# Reading a nanobody interface, substitution by substitution

The target is a DUF3791 domain-containing protein from Oscillospiraceae.

Target sequence: MSRETTEFVIYIINEVANTRGLYPSKVYKVMESTGCISKYLIPFYDVLHSMSSQSVVEDVLEYVTSRGESL

Starting nanobody, numbered sequentially along the chain: EVQLQASGGGLVQAGGSLRLSCAASGSNWRMDSAAWYRQSPGKERELVAKSALRVTEYADSVKGRFTISNDAAKNTVDLQMNSLKPEDTAVYYCNADLYDPLGRAGDFPDVWGQGTQVTVSS

Here is the predicted structure of the unmutated complex.
Amino acid sequence: MSRETTEFVIYIINEVANTRGLYPSKVYKVMESTGCISKYLIPFYDVLHSMSSQSVVEDVLEYVTSRGESL
Amino acid sequence: EVQLQASGGGLVQAGGSLRLSCAASGSNWRMDSAAWYRQSPGKERELVAKSALRVTEYADSVKGRFTISNDAAKNTVDLQMNSLKPEDTAVYYCNADLYDPLGRAGDFPDVWGQGTQVTVSS
Repeated sequence: MSRETTEFVIYIINEVANTRGLYPSKVYKVMESTGCISKYLIPFYDVLHSMSSQSVVEDVLEYVTSRGESL
Repeated sequence: EVQLQASGGGLVQAGGSLRLSCAASGSNWRMDSAAWYRQSPGKERELVAKSALRVTEYADSVKGRFTISNDAAKNTVDLQMNSLKPEDTAVYYCNADLYDPLGRAGDFPDVWGQGTQVTVSS
């Protein structure tokens, strides 16, 4: 995984955490276990990093919710 | 064990259209993201289209002619191929992120299926 993609993933984890009032470690664990990082953020980095952070946070919440988790 | 099934290939004249479908075996798996790849003899497999949620990406060679879409009613991910060219002749494969709608996290097999042959005659 490239440095830019890693930085993006960390940035989004923290944005979700700030938006939902959660610890980043909790957010990371849910995003990792549902595949949100490996199957969404990383493969679609080229499009996602140009979107607003709010839009990407909404996508993350939808991704994890459809897989039975909540944040 | 879950498998993906790509279907809808065939022989078509240049300028024609085909619609490919990718479905998971078994009734419990859901699919909301997928990718289509193709491979011609003697060439490496190449990405054609991929989607997840609201995001889609296409190879430059198919942009404007192919459309990937999710059909929730059929539980398939489809590839609509229009304005087909002889260069599009290949075996088309799908790959998808499968999940259990009952909410069991962490069970996301990286699954490939048998391909479907598309042949475009000039």

Every structure and binding effect described here is a computational prediction, not a measurement.

## Positions across the three CDR loops

What does Ser33→Thr do in the binder's CDR1?

Result: Predicted binding is essentially unchanged. Serine has no steady contact with the target, and threonine, one methyl group larger, only grazes target Lys39, Tyr63 and Arg67. The starting nanobody remains the parent sequence, the best design so far and the one from which each candidate is made.

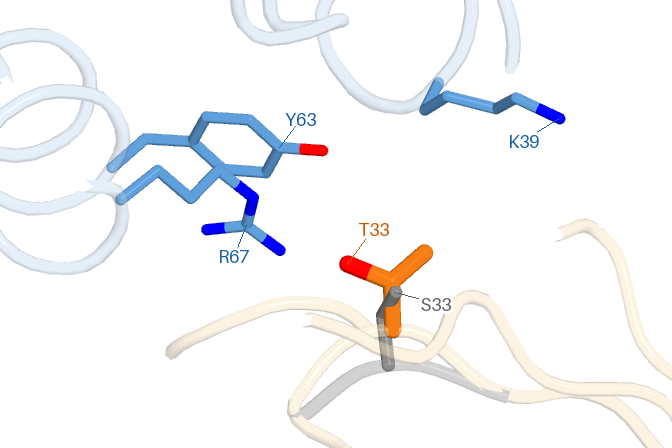
Ser33→Thr is shown with the old side chain in gray, the new one in orange, and target Lys39, Tyr63 and Arg67 in blue. These views use one predicted model apiece and draw its polar contacts as dashes; the text goes by what most predictions agree on, which may be fewer bonds.

How does Ser51→Val in CDR2 compare with the parent sequence?

Result: The two are predicted to be about level, so serine stays. Either side chain only brushes target Phe44. Elsewhere, binder Arg54 loses its contact with target Met51 and its salt bridge to Glu58, at no evident net cost.

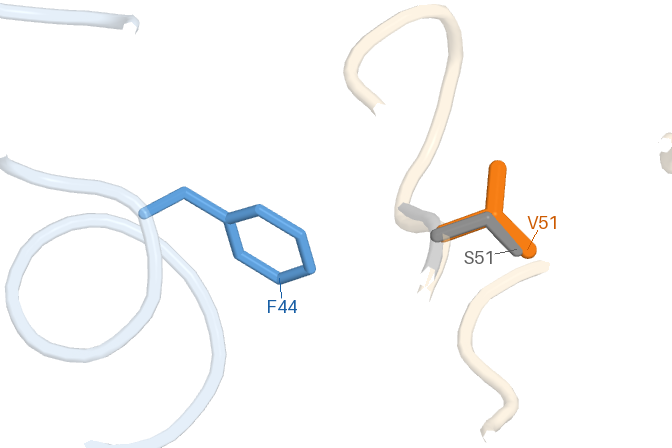
Ser51→Val is shown beside target Phe44.

What follows from Tyr99→Phe in CDR3?

Result: There is no clear predicted gain or loss, and tyrosine is retained. Both rings rest against target Arg67, which suggests that the hydroxyl contributes little. Binder Asp32 also gains packing against that arginine.

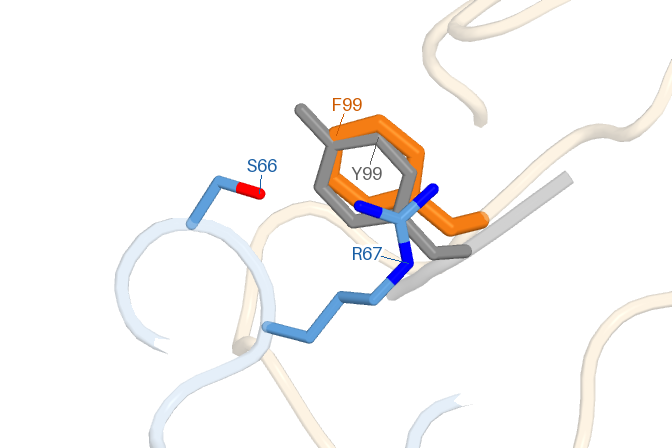
Tyr99→Phe is shown with target Ser66 and Arg67.

How does the binder respond to Asp97→Gly, also in CDR3?

Result: The prediction hardly moves, and the parent sequence stands. Aspartate lies against target Lys39, which glycine scarcely reaches. Binder Asp32 gains packing with target Arg67, while binder Arg54 loses its salt bridge to Glu58. The Asp97 side chain seems dispensable in this setting.

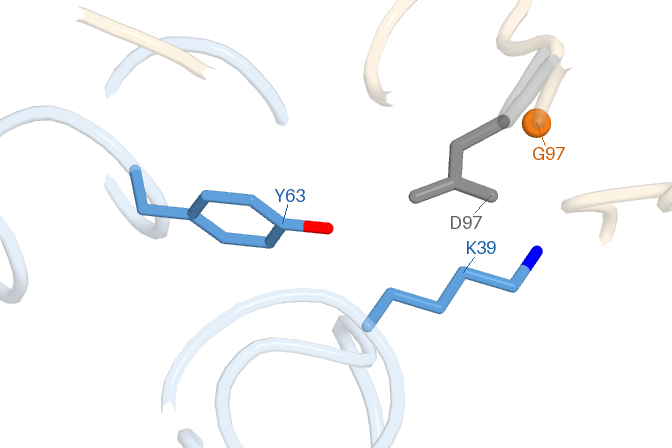
Asp97→Gly is shown with target Lys39 and Tyr63.

What is the effect of Ala52→Gly in CDR2?

Result: This candidate gives a predicted loss and is set aside. The alanine methyl nestles against the aromatic rings of target Tyr40 and Phe44. With glycine, the binder cannot be placed reliably, so the new contacts are unknown. Removing the methyl may leave a gap or make the loop too flexible.

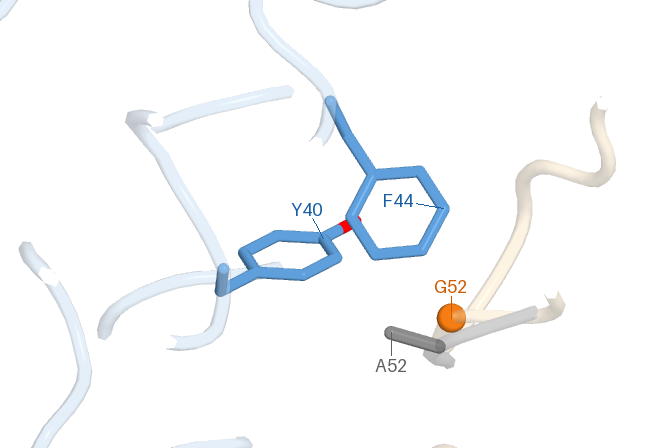
Ala52→Gly is shown with target Tyr40 and Phe44.

## CDR1 and the CDR2 arginine

What happens with Asp32→Gly + Ser33→Thr in CDR1?

Result: The pair brings a predicted gain and becomes the parent sequence. Position 32 gives up its salt bridge with target Arg67, keeping only a faint contact. Thr33, unlike the serine it replaces, hydrogen-bonds to the backbone of target Lys39 and sits against Lys39 and Phe44. Binder Arg54 loses its salt bridge to target Glu58.

Threonine alone made no difference, so Gly32 matters in this combination, perhaps by letting the loop bring Thr33 onto the target. Glycine was not tested without threonine.

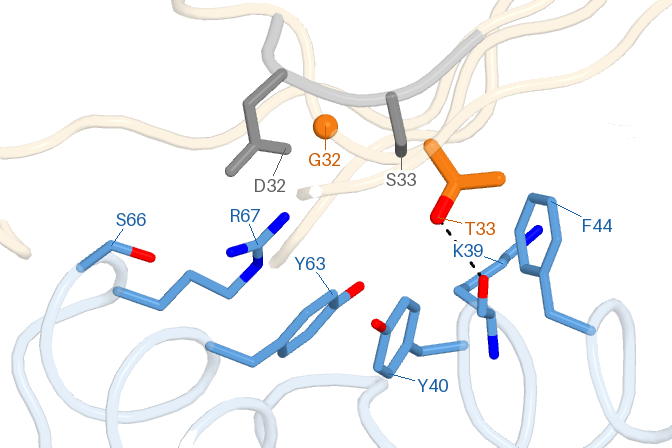
Asp32→Gly + Ser33→Thr is shown with target Lys39, Tyr40, Phe44, Tyr63, Ser66 and Arg67.

With that pair in place, what does Gly32→Arg do?

Result: A large predicted loss follows, and glycine stays. Gly32 only skims target Arg67, and the arginine candidate has no dependable modelled position on the target. A long, positive side chain could crowd the loop and repel Arg67, though no modelled contact confirms this.

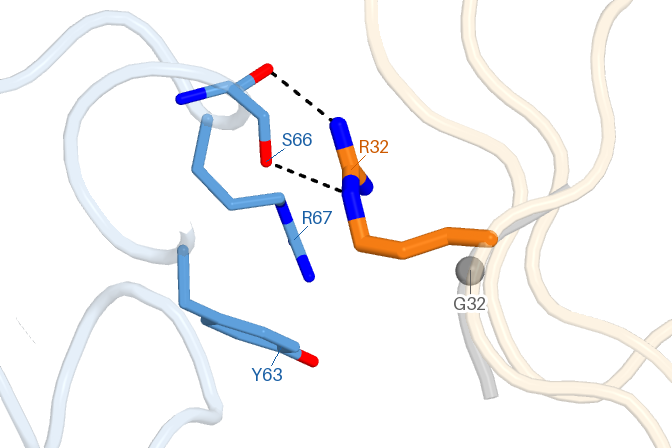
Gly32→Arg is shown with target Tyr63, Ser66 and Arg67.

How does Gly32→Asp + Arg54→Trp, spanning CDR1 and CDR2, fare?

Result: It shows a large predicted loss and is dropped. In the parent sequence, Gly32 lightly contacts target Arg67, while Arg54 lies along Met51 and Asp59, hydrogen-bonds to the Ser55 backbone and forms a salt bridge with Asp59. The candidate's placement is too uncertain to assign contacts.

Tryptophan cannot supply that salt bridge. Asp32 with Thr33 earlier performed about like the start, so restoring aspartate probably forfeits the previous gain, and tryptophan may account for the rest.

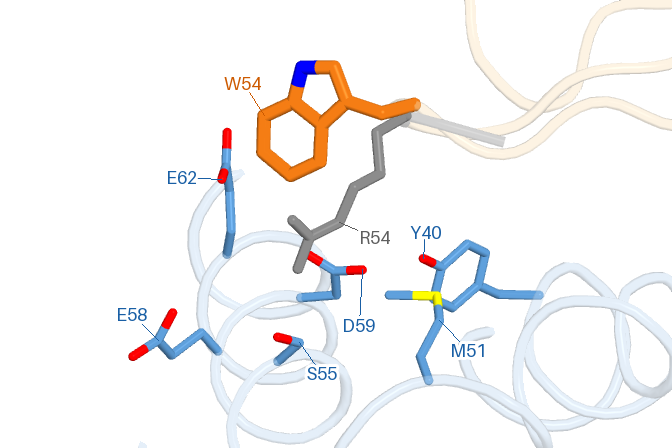
Arg54→Trp is shown with target Tyr40, Met51, Ser55, Glu58, Asp59 and Glu62.

What comes of Asn28→Ile in CDR1?

Result: Isoleucine delivers a predicted gain and joins the parent sequence. Neither residue makes a steady contact with the target, so the contacts do not explain the improvement. An effect on the loop's own shape is possible.

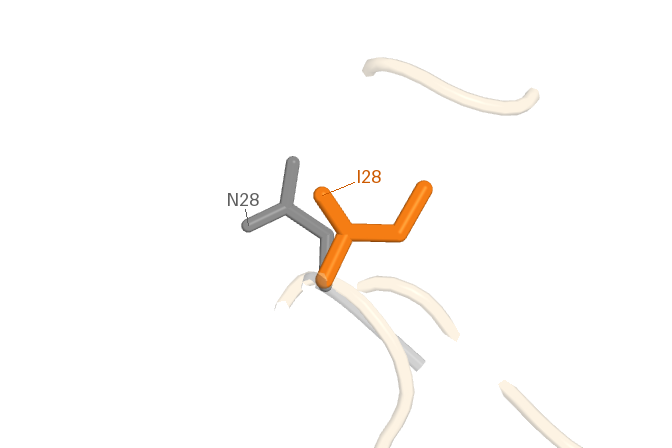
Asn28→Ile is shown, with no target residue close enough to draw.

What does Arg54→Ile do on its own?

Result: The predicted loss is large, so arginine is kept. Its side chain reaches target Met51, the Ser55 backbone and Asp59, whereas the isoleucine candidate has no trustworthy binding position. Isoleucine can neither donate a side-chain hydrogen bond nor pair with an acid. Together with the tryptophan candidate, this suggests that hydrophobic bulk cannot replace arginine's polar interactions.

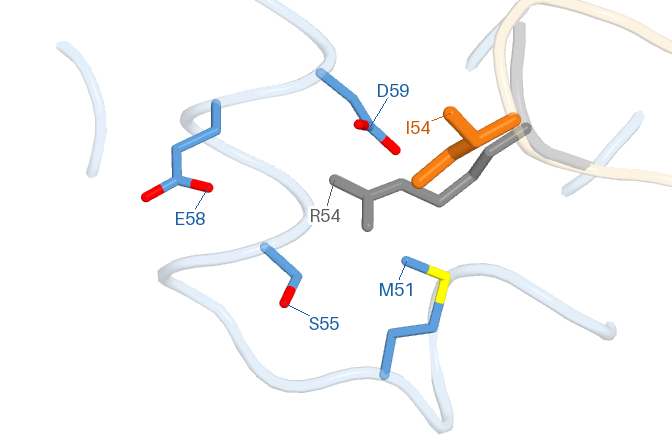
Arg54→Ile is shown with target Met51, Ser55, Glu58 and Asp59.

## The far end of CDR3

How does Pro109→Ala affect the binder?

Result: It causes a large predicted loss and is not carried forward. Neither proline nor alanine steadily touches the target, but other contacts disappear: binder Phe108 leaves target Thr34, binder Asp97 loses the salt bridge it now has with Arg67, and binder Arg54 leaves Met51. Proline restricts the backbone, so it may hold CDR3 in a shape that presents its neighbors well.

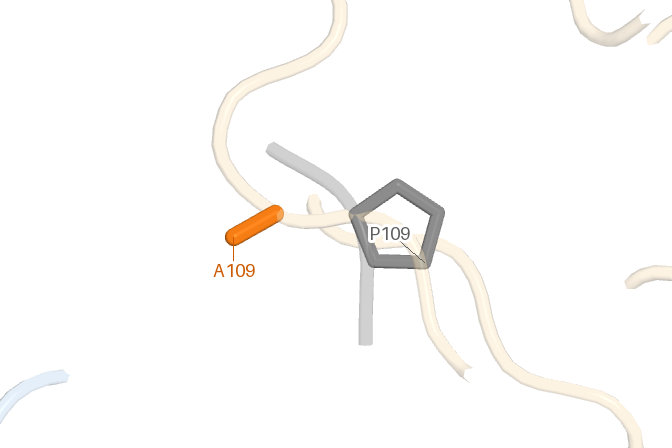
Pro109→Ala is shown, with no target residue near enough to draw.

And Pro109→Ile at the same position?

Result: Here too the prediction is a large loss, and proline remains. Isoleucine does reach target Lys39, and binder Asp97 gains a salt bridge to that lysine. However, binder Phe108 comes away from target Thr34 and Arg67. Both proline replacements disturb Phe108, which supports the idea that loop shape matters more here than an added contact.

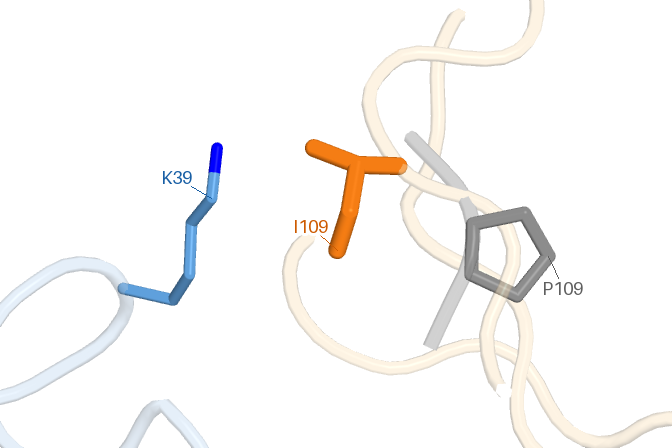
Pro109→Ile is shown beside target Lys39.

## CDR2 and CDR3 along the target's helices

What does Glu57→Met do in CDR2?

Result: A predicted gain makes this candidate the parent sequence. Glutamate lies against target Phe44 and Val47, but its negative charge sits close to that of Asp46. Methionine keeps both hydrophobic contacts and also settles against Asp46. The likely benefit is relief of the repulsion, with a flexible, nonpolar side chain suited to the neighboring surface.

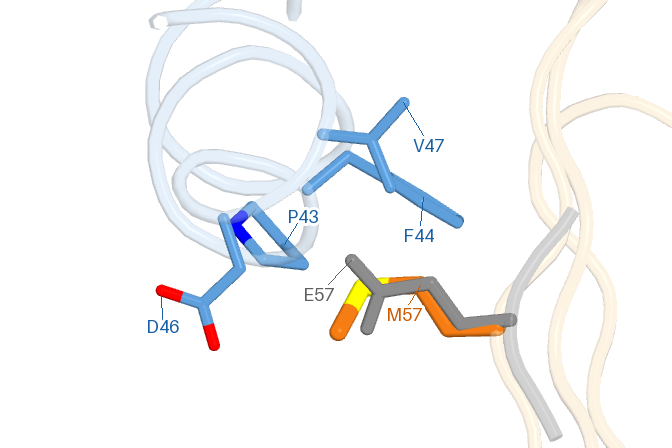
Glu57→Met is shown with target Pro43, Phe44, Asp46 and Val47.

How does Leu53→Ser + Asp97→Tyr, in CDR2 and CDR3, compare?

Result: The combination registers a predicted loss, and neither substitution is kept. Leu53 spans target Tyr40, Asp59, Glu62 and Tyr63, while serine retains only Tyr40. Asp97 contacts target Lys39, hydrogen-bonds to Tyr63 and forms a salt bridge with Arg67. Tyrosine rests against Gly35 and Lys39 but loses those polar links.

In addition, binder Thr33 leaves target Phe44, and binder Arg54 loses Met51 and its hydrogen bond to Ser55. Either substitution could be responsible, since neither was tested alone.

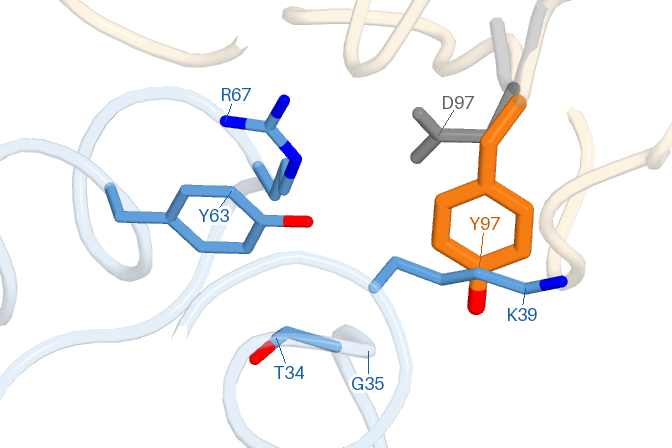
Asp97→Tyr is shown with target Thr34, Gly35, Lys39, Tyr63 and Arg67.

What is the outcome of Ala52→Thr?

Result: Threonine produces a large predicted loss, so alanine stays. Both residues contact target Tyr40 and Phe44, but with threonine, binder Val55 loses Tyr40 and binder Arg54 loses Met51. The branched, polar side chain may push CDR2 out of position. Since glycine also fared worse, the site appears to suit a single methyl group.

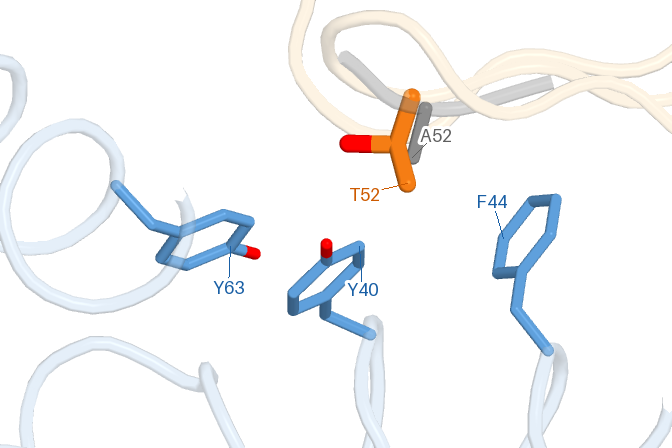
Ala52→Thr is shown with target Tyr40, Phe44 and Tyr63.

What does Ser51→Val do in the current parent sequence?

Result: This time it yields a predicted gain and is kept. Valine, like serine, has only a glancing contact with target Phe44, so the contacts offer no explanation. The same substitution was neutral in the starting nanobody, suggesting that its value depends on the changes made since.

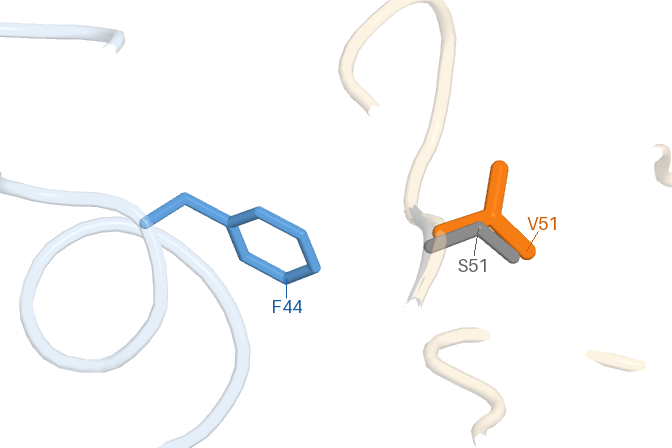
Ser51→Val is shown next to target Phe44.

## The assembled interface

The best design overall carries Asn28→Ile + Asp32→Gly + Ser33→Thr + Ser51→Val + Glu57→Met. It shows a large predicted gain over the start, and its interface is modelled with confidence.

Final sequence: EVQLQASGGGLVQAGGSLRLSCAASGSIWRMGTAAWYRQSPGKERELVAKVALRVTMYADSVKGRFTISNDAAKNTVDLQMNSLKPEDTAVYYCNADLYDPLGRAGDFPDVWGQGTQVTVSS

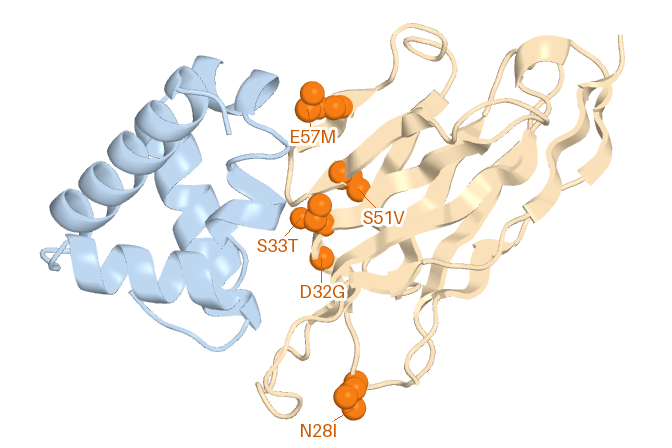
The whole final complex is shown with the target in pale blue, the binder in pale orange, and the side chains that differ from the start as orange spheres.

## What this target wants from a binder

The predictions favor close, mostly nonpolar packing around target Tyr40, Phe44 and Val47. The binder supplies it with a small alanine at 52, leucine at 53, valine at 55 and uncharged methionine at 57. Binder Lys50 and Thr33 also touch Phe44 and hydrogen-bond to the target backbone at Pro43 and Lys39, respectively. Thr33 is favored in combination with Gly32, and binder position 54 favors arginine, which pairs with target Asp59 and hydrogen-bonds to the Ser55 backbone.

In the modelled CDR3, aromatic residues at 99 and 108 lie against target Arg67, with either tyrosine or phenylalanine tolerated at 99. Binder Asp97 hydrogen-bonds to target Tyr63, although glycine was tolerated at 97 early on, and binder Asp110 forms a salt bridge with Lys39. Pro109, Ile28 and Val51 are favored despite little or no direct contact.

The predictions argue against arginine at binder position 32, a side chain smaller or larger than alanine at 52, a hydrophobic replacement at 54, a negative charge at 57 beside target Asp46, and the loss of proline at 109.